# Side chain by side chain: a minibinder for FabG

The starting design is a 76-residue minibinder that lays two helices and their connecting loop against 3-oxoacyl-[acyl-carrier-protein] reductase FabG.

Target sequence: MSDKPTAIVTGASRGIGRAIAIELASLGYNIIINYFDFKDSQPDDTAAAAAVEEVQKLTVQAYALRGDISRSEDRQRLIDFTKEHFGRCDMLVNNAGVAPARRQDILEAGEESYERVMNINLKGPYFLTQLAANWMIEQKQSNPDRNFRICTTSSVSAYTSSPARGEYCLSKAGLSMMTKLYADRLAEYNIGVFEIRPGIIMTDMTSIVKEKYDKLIAEGITPIKRWGYPEDIAKAVGAIAEGRLDFSTGQVINVDGGFHLRRL

Starting binder: DEDEDEDEDEDEDEDEDEEETRRVYRRFFLEFIELSEDLYYASGGYDENSEEARREYLEELEELDERLDEFLARRR

A model of the two together, with the target as the first chain:
Amino acid sequence: MSDKPTAIVTGASRGIGRAIAIELASLGYNIIINYFDFKDSQPDDTAAAAAVEEVQKLTVQAYALRGDISRSEDRQRLIDFTKEHFGRCDMLVNNAGVAPARRQDILEAGEESYERVMNINLKGPYFLTQLAANWMIEQKQSNPDRNFRICTTSSVSAYTSSPARGEYCLSKAGLSMMTKLYADRLAEYNIGVFEIRPGIIMTDMTSIVKEKYDKLIAEGITPIKRWGYPEDIAKAVGAIAEGRLDFSTGQVINVDGGFHLRRL
Amino acid sequence: DEDEDEDEDEDEDEDEDEEETRRVYRRFFLEFIELSEDLYYASGGYDENSEEARREYLEELEELDERLDEFLARRR
């Protein structure tokens, strides 16, 4: 069993998930990276391998496991893999997710997209959290001085309407209620449960239109007049991991430069 | 006294135009956030067909960009 705390981060090969993994590693966590990447219609491990290398530069251990969190067997394998390598889990970050393969109007979108999006974005985290929480309870009983937290990244779509992405919105709104349910249920064990709502986050993919949206941001479309970055999300998760928000269990933390504020 | 009345009318019209402009900007920015999320997920590949989705979302982003340009040109 490792003396360092361990974090499982889903969808952690790149982007927000990788930044979260790096932040937690900088705080002394060993990291389990879940991913499920494809390239040219084939499984692809290269981003996850790069993430492991980057995390290991921070004098902690990291391992990656390819797995589809919508599948029960893959969720169990992720827990077993964490036990095998580290013997503990102190933090779970549910970050893996998908958008619909295409935007389709809510009056026409099919059940196949609904099932795919809901299974990955909501069912997966719901049952992965169940497995992790039960294990954390066992660990708390055996090691009362340990502290445990669960964090889930959602979206502005948890609270904004987008009829061309109805299933996605429902899945992210469901994560808000999931967070409340687990926060309530796990409070007796002092296990904190939180939701992070990212706003606009700069990625390689958004750089194409950066110059135009720079102007909108500078004119105050968000109160904080800059782009968000994956590291902004990661720092919020880090504060949770450090226990700075333990009495705020069940909270929703908007990391969006103030976009969520109703302004006229 | 006429100047006050004209100023009040102009002030009300400017406030309504500014409110409408801010509402349009918020709609564009929200749509941009949505497309940015969609593009991010399509590029990460939880789906073996993610490259096609990526191309479609890039086209939608370009179309949004064109619509914003047209709006800005009319406001100038």

On the binder's first helix, Phe29, Phe32 and Ile33 gather around FabG's Ile200, while Glu34, Glu37 and Asp38 meet its Arg103 and Arg165. The loop reaches toward FabG's Phe36 and Arg116, and the second helix runs past its Lys212.

Every structure and outcome here is computed, with nothing measured at the bench. Each variant is compared with the parent, the best design so far.

## Tyr46Lys

Q: What does lysine do at loop position 46?

A: The variant scores below the parent. Tyrosine rests against FabG's Phe36, Asp68, Val98 and Ile120 and hydrogen-bonds to its Ile69 backbone. Lysine keeps Val98 and forms a salt bridge with FabG's Asp37, apparently too little to replace the ring.

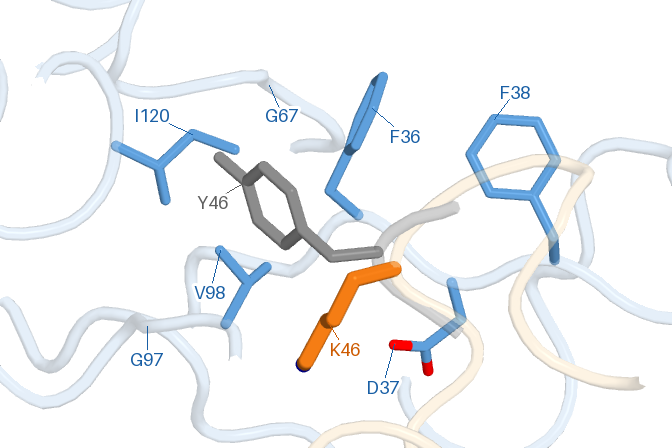
Tyr46Lys near FabG's Phe36, Asp37 and Val98, with the old side chain gray, the new one orange and target residues blue. Here and below, any dashes link polar atoms that lie close in one sampled model; the discussion ignores those that don't recur across predictions.

## Tyr40Ala

Q: What follows from trimming Tyr40 to alanine?

A: Predicted binding is about the same, and the parent stays. Contacts with FabG's Arg14 and Gly15 disappear at this position. New hydrogen bonds may compensate, including binder Ser43 to Arg14 and binder Tyr41 to FabG's Tyr168.

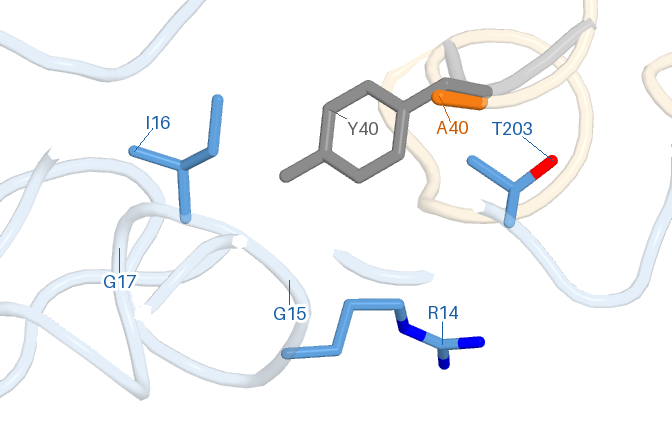
Tyr40Ala beside FabG's Arg14, Gly15 and Ile16.

## Arg22Phe and Tyr25Lys

Q: How does the first helix take these replacements?

A: The modelled interface improves, and this variant becomes the parent. Arg22 has no lasting contact, whereas phenylalanine leans on FabG's Ile221. Lys25 preserves the tyrosine's contact with FabG's Leu216 and adds a salt bridge to its Glu219. Either gain could be responsible.

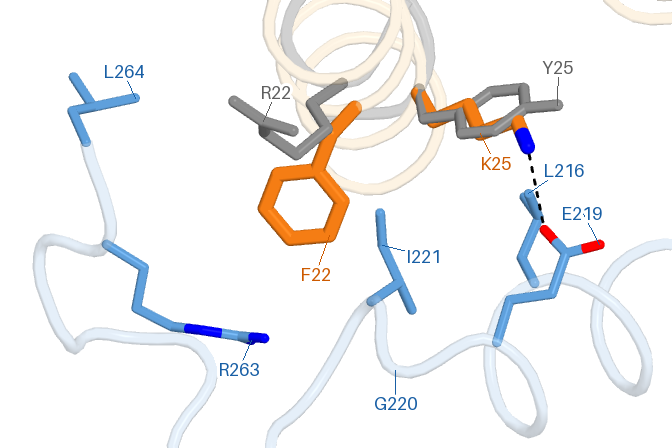
Arg22Phe and Tyr25Lys with FabG's Leu216, Glu219 and Ile221.

## Tyr46Leu and Asp69Ile

Q: How do aliphatic side chains fare at 46 and 69?

A: The pair is expected to reduce affinity. Leucine only grazes the FabG site that tyrosine fills and cannot hydrogen-bond to its Ile69. Isoleucine gives up the aspartate's salt bridge with FabG's Lys212. Both losses may contribute.

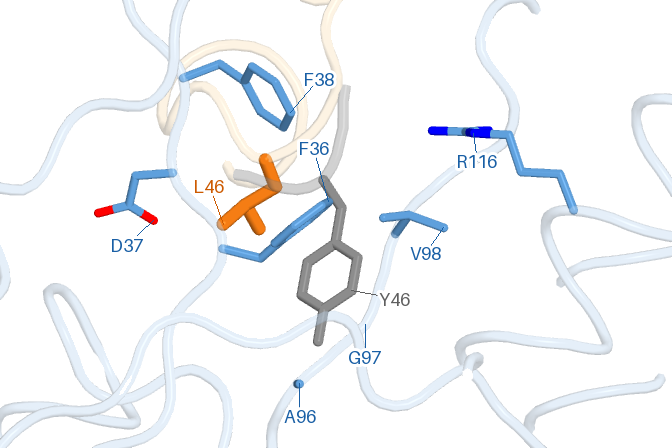
Tyr46Leu near FabG's Phe36, Phe38 and Val98.

## Ile33Met and Tyr57Met

Q: What about a methionine in each helix?

A: This variant is predicted to bind worse. Met33 keeps FabG's Ile200 and Phe259 and also reaches its Val156 and Gly199. Met57 still meets FabG's Arg103 but loses Arg102 and the hydrogen bond to the Pro100 backbone. That loss may outweigh the extra packing, though neither replacement is tried alone.

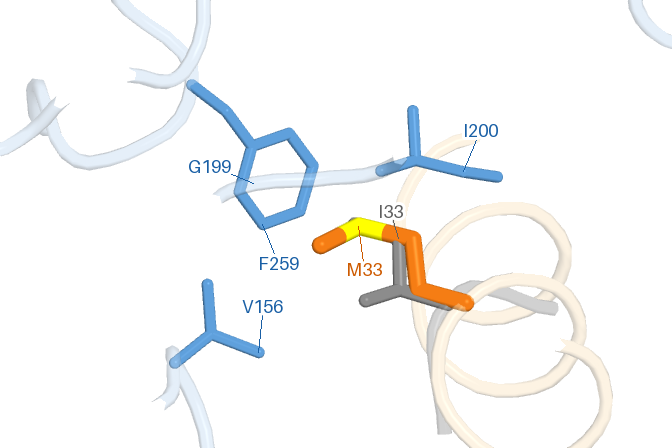
Ile33Met among FabG's Val156, Gly199, Ile200 and Phe259.

## Phe29Tyr and Leu35Tyr

Q: What happens with tyrosines at 29 and 35?

A: The modelled interface deteriorates. Tyr29 retains most of phenylalanine's neighbours but loses FabG's Ile217, and its hydroxyl may suit this greasy pocket poorly. Tyr35 lies against FabG's Arg103 as leucine does, but binder Glu60 loses its salt bridge to that arginine. The cause remains open.

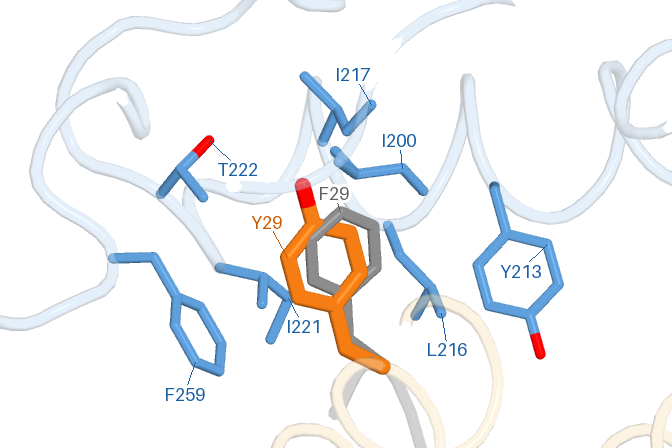
Phe29Tyr among FabG's Ile200, Tyr213, Ile217 and Phe259.

## Ser43Ala and Glu48Pro

Q: How do alanine at 43 and proline at 48 compare?

A: They score level with the parent, which is retained. Ser43 only brushes FabG, while Ala43 makes a backbone hydrogen bond to its Arg14. Proline preserves the glutamate's contact with FabG's Phe38 and backbone bond to its Ser41, so little changes there.

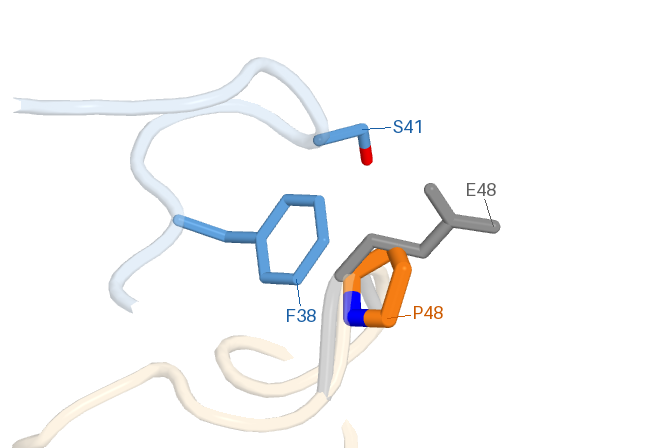
Glu48Pro beside FabG's Phe38 and Ser41.

## Asp47Asn

Q: What does removing the charge at 47 do?

A: It is expected to enhance affinity, and Asn47 is carried forward. The salt bridge to FabG's Arg116 becomes a hydrogen bond, and binder Leu30 gains contact with FabG's Val156. A neutral amide may cost less to shield from water, but the contacts alone do not explain the gain.

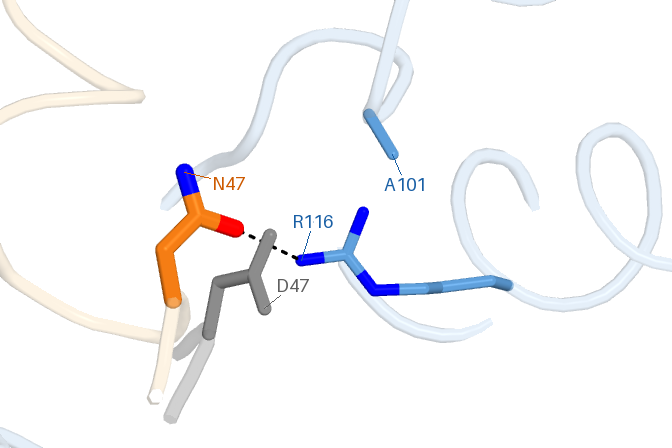
Asp47Asn with FabG's Ala101 and Arg116.

## Phe29Met and Tyr46Arg

Q: What comes of replacing both of these rings?

A: The variant scores below its parent. Met29 keeps phenylalanine's neighbours and adds FabG's Leu216. Arg46 forms a salt bridge with FabG's Asp68 but loses the hydrogen bond to its Ile69. Flexible chains may fill these sites less snugly than rings.

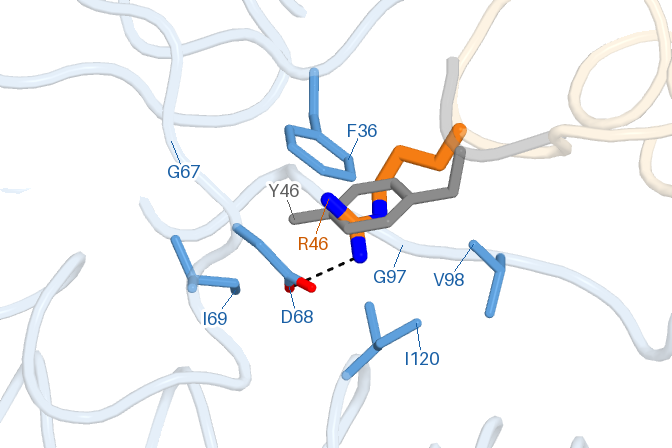
Tyr46Arg near FabG's Phe36, Asp68, Ile69 and Val98.

## Leu35Ile and Asp38Trp

Q: How does the first helix respond to isoleucine and tryptophan?

A: The design is predicted to bind far worse. Asp38 forms salt bridges with FabG's Arg103 and Arg165, whereas tryptophan touches only its Ala99. Ile35 also loses most of leucine's contact with Arg103. Removing an acid from between arginines is the likelier culprit, although it is not isolated.

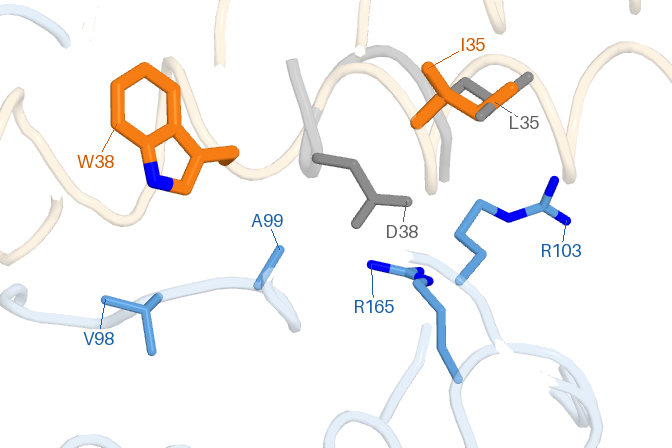
Leu35Ile and Asp38Trp with FabG's Ala99, Arg103 and Arg165.

## Tyr41Leu and Glu48Pro

Q: What if Pro48 comes with leucine at 41?

A: This pair scores above the parent and takes its place. Leucine holds FabG's Val98, Ala99 and Tyr168 while releasing Gly97, and proline keeps the glutamate's contacts. Binder Tyr40 and Tyr46 gain hydrogen bonds to FabG's Ile16 and Arg116, respectively. The smaller leucine may let the region settle, but the credit belongs to the pair.

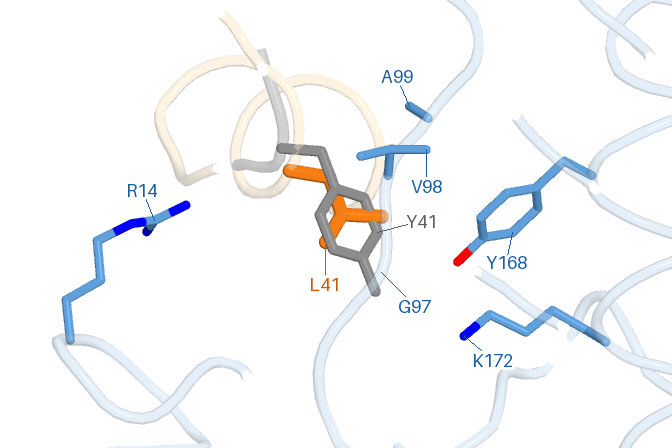
Tyr41Leu among FabG's Gly97, Val98, Ala99 and Tyr168.

## Glu34Gln

Q: What does an amide do in place of the acid at 34?

A: Expected affinity is essentially unchanged, so Glu34 stays. Glutamine trades a salt bridge with FabG's Arg103 and a hydrogen bond with its Ser162 for a hydrogen bond to its Thr160. Binder Asp38 and Glu60 still pair with Arg103, perhaps making this charge dispensable.

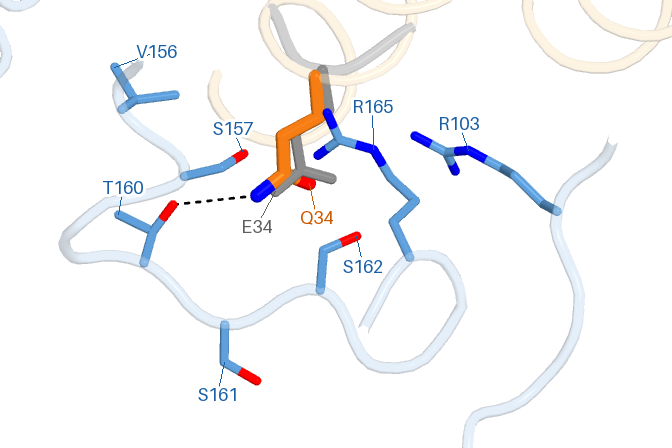
Glu34Gln near FabG's Arg103, Thr160, Ser162 and Arg165.

## Gly44Ser

Q: How does the loop respond to a side chain at 44?

A: The modelled interface deteriorates. Like glycine, serine only skims FabG, but binder Tyr40 loses its hydrogen bonds to FabG's Arg14 and Ile16 and its contact with Thr203. Glycine may permit a backbone turn that serine disfavors.

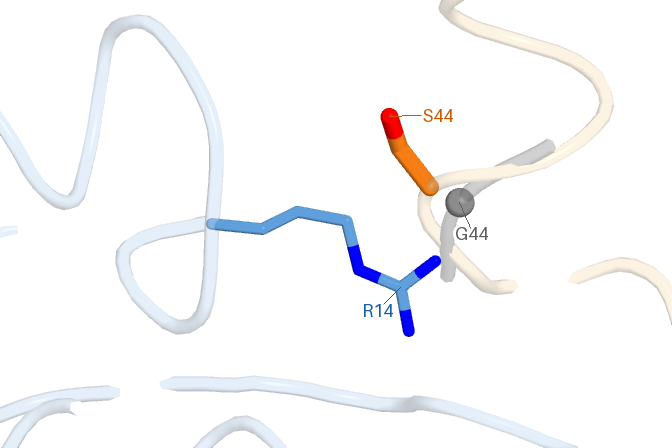
Gly44Ser beside FabG's Arg14.

## Glu34Gln and Ala53Met

Q: What does Gln34 do alongside methionine at 53?

A: Predicted binding holds steady, and the parent remains. Glutamine again loses the salt bridge, here bonding to FabG's Thr160 and Ser161 backbone. Methionine rests on FabG's Ala101, which alanine scarcely reaches. Since Gln34 alone is neutral, that extra contact seems to add little.

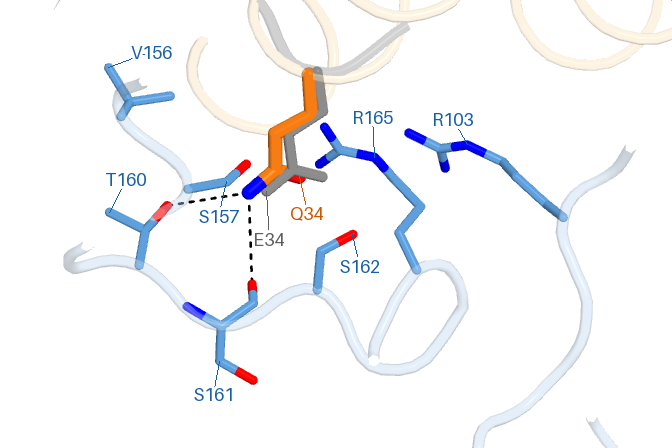
Glu34Gln with FabG's Arg103, Thr160 and Ser161.

## Tyr46Arg

Q: How does arginine at 46 fare alone?

A: It is expected to reduce affinity. Arginine keeps only FabG's Phe36 and Val98, giving up Asp68, Ile120 and the tyrosine's hydrogen bonds. Binder Pro48 and Asn49 also lose hydrogen bonds to FabG's Ser41, suggesting that the ring helps position the loop.

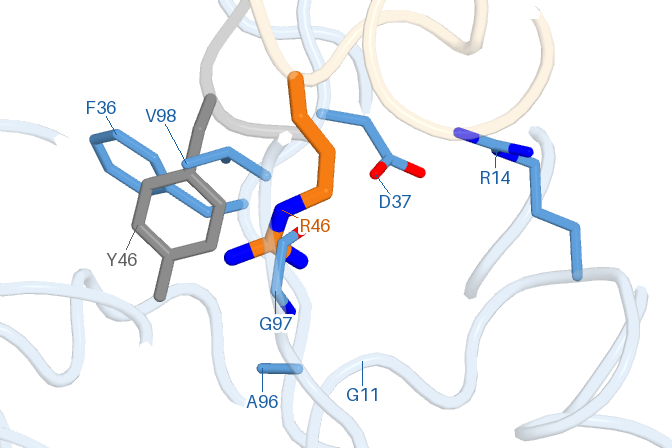
Tyr46Arg near FabG's Phe36, Asp37 and Val98.

## Phe32Tyr and Tyr46Arg

Q: And with tyrosine at 32 as well?

A: The variant scores far below the parent. Tyr32 keeps phenylalanine's contacts and adds a hydrogen bond to FabG's Thr206. Arg46 pairs with FabG's Asp68 but again loses the tyrosine's hydrogen bonds. The drop exceeds that of Arg46 alone, suggesting that the hydroxyl at 32 carries a cost despite its new bond.

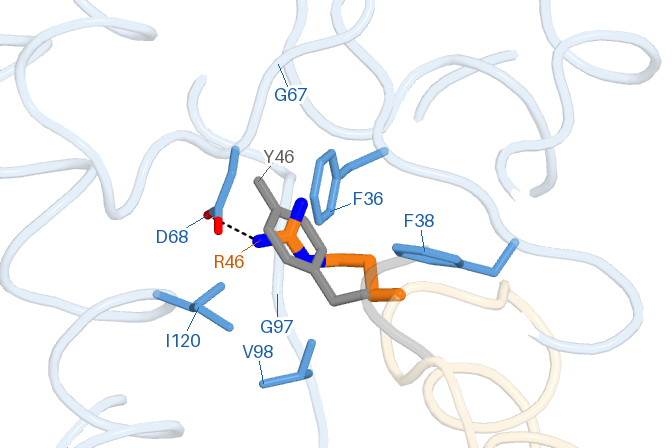
Tyr46Arg with FabG's Phe36, Asp68, Val98 and Ile120.

## The resulting design

The best design overall carries Arg22Phe, Tyr25Lys, Tyr41Leu, Asp47Asn and Glu48Pro. It is predicted to bind far better than the start, with a confidently modelled interface.

Final binder: DEDEDEDEDEDEDEDEDEEETFRVKRRFFLEFIELSEDLYLASGGYNPNSEEARREYLEELEELDERLDEFLARRR

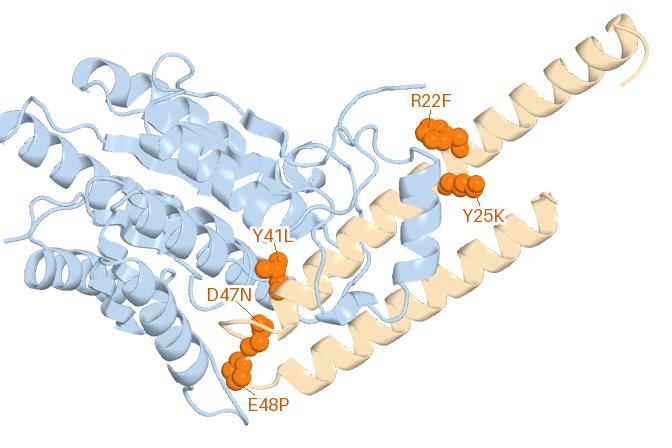
The whole final complex, with FabG pale blue, the binder pale orange and side chains that differ from the start as orange spheres.

## What FabG wants from a binder

The predictions favor a hydrophobic face on the first helix, with Phe29, Phe32 and Ile33 covering the surface around FabG's Ile200. Binder Phe22 and Lys25, favored as a pair, extend this face toward FabG's Ile221 and Glu219. Binder Glu37 and Asp38 supply acids for FabG's Arg165 and Arg103, while position 34 accepts an acid or an amide.

Around the loop, they favor tyrosine at 46 for both packing and hydrogen bonding, glycine at 44, neutral asparagine at 47, and Leu41 together with Pro48. On the second helix, Tyr57 and Asp69 seem worth keeping, though each is replaced only in combination.

They argue against lysine, arginine or leucine at 46 and serine at 44. On evidence from paired replacements, they also discourage hydroxyls at 29 and 32 and a bulky, uncharged side chain at 38. A new salt bridge or hydrogen bond is no guarantee of better predicted binding, especially when it displaces a well-seated ring.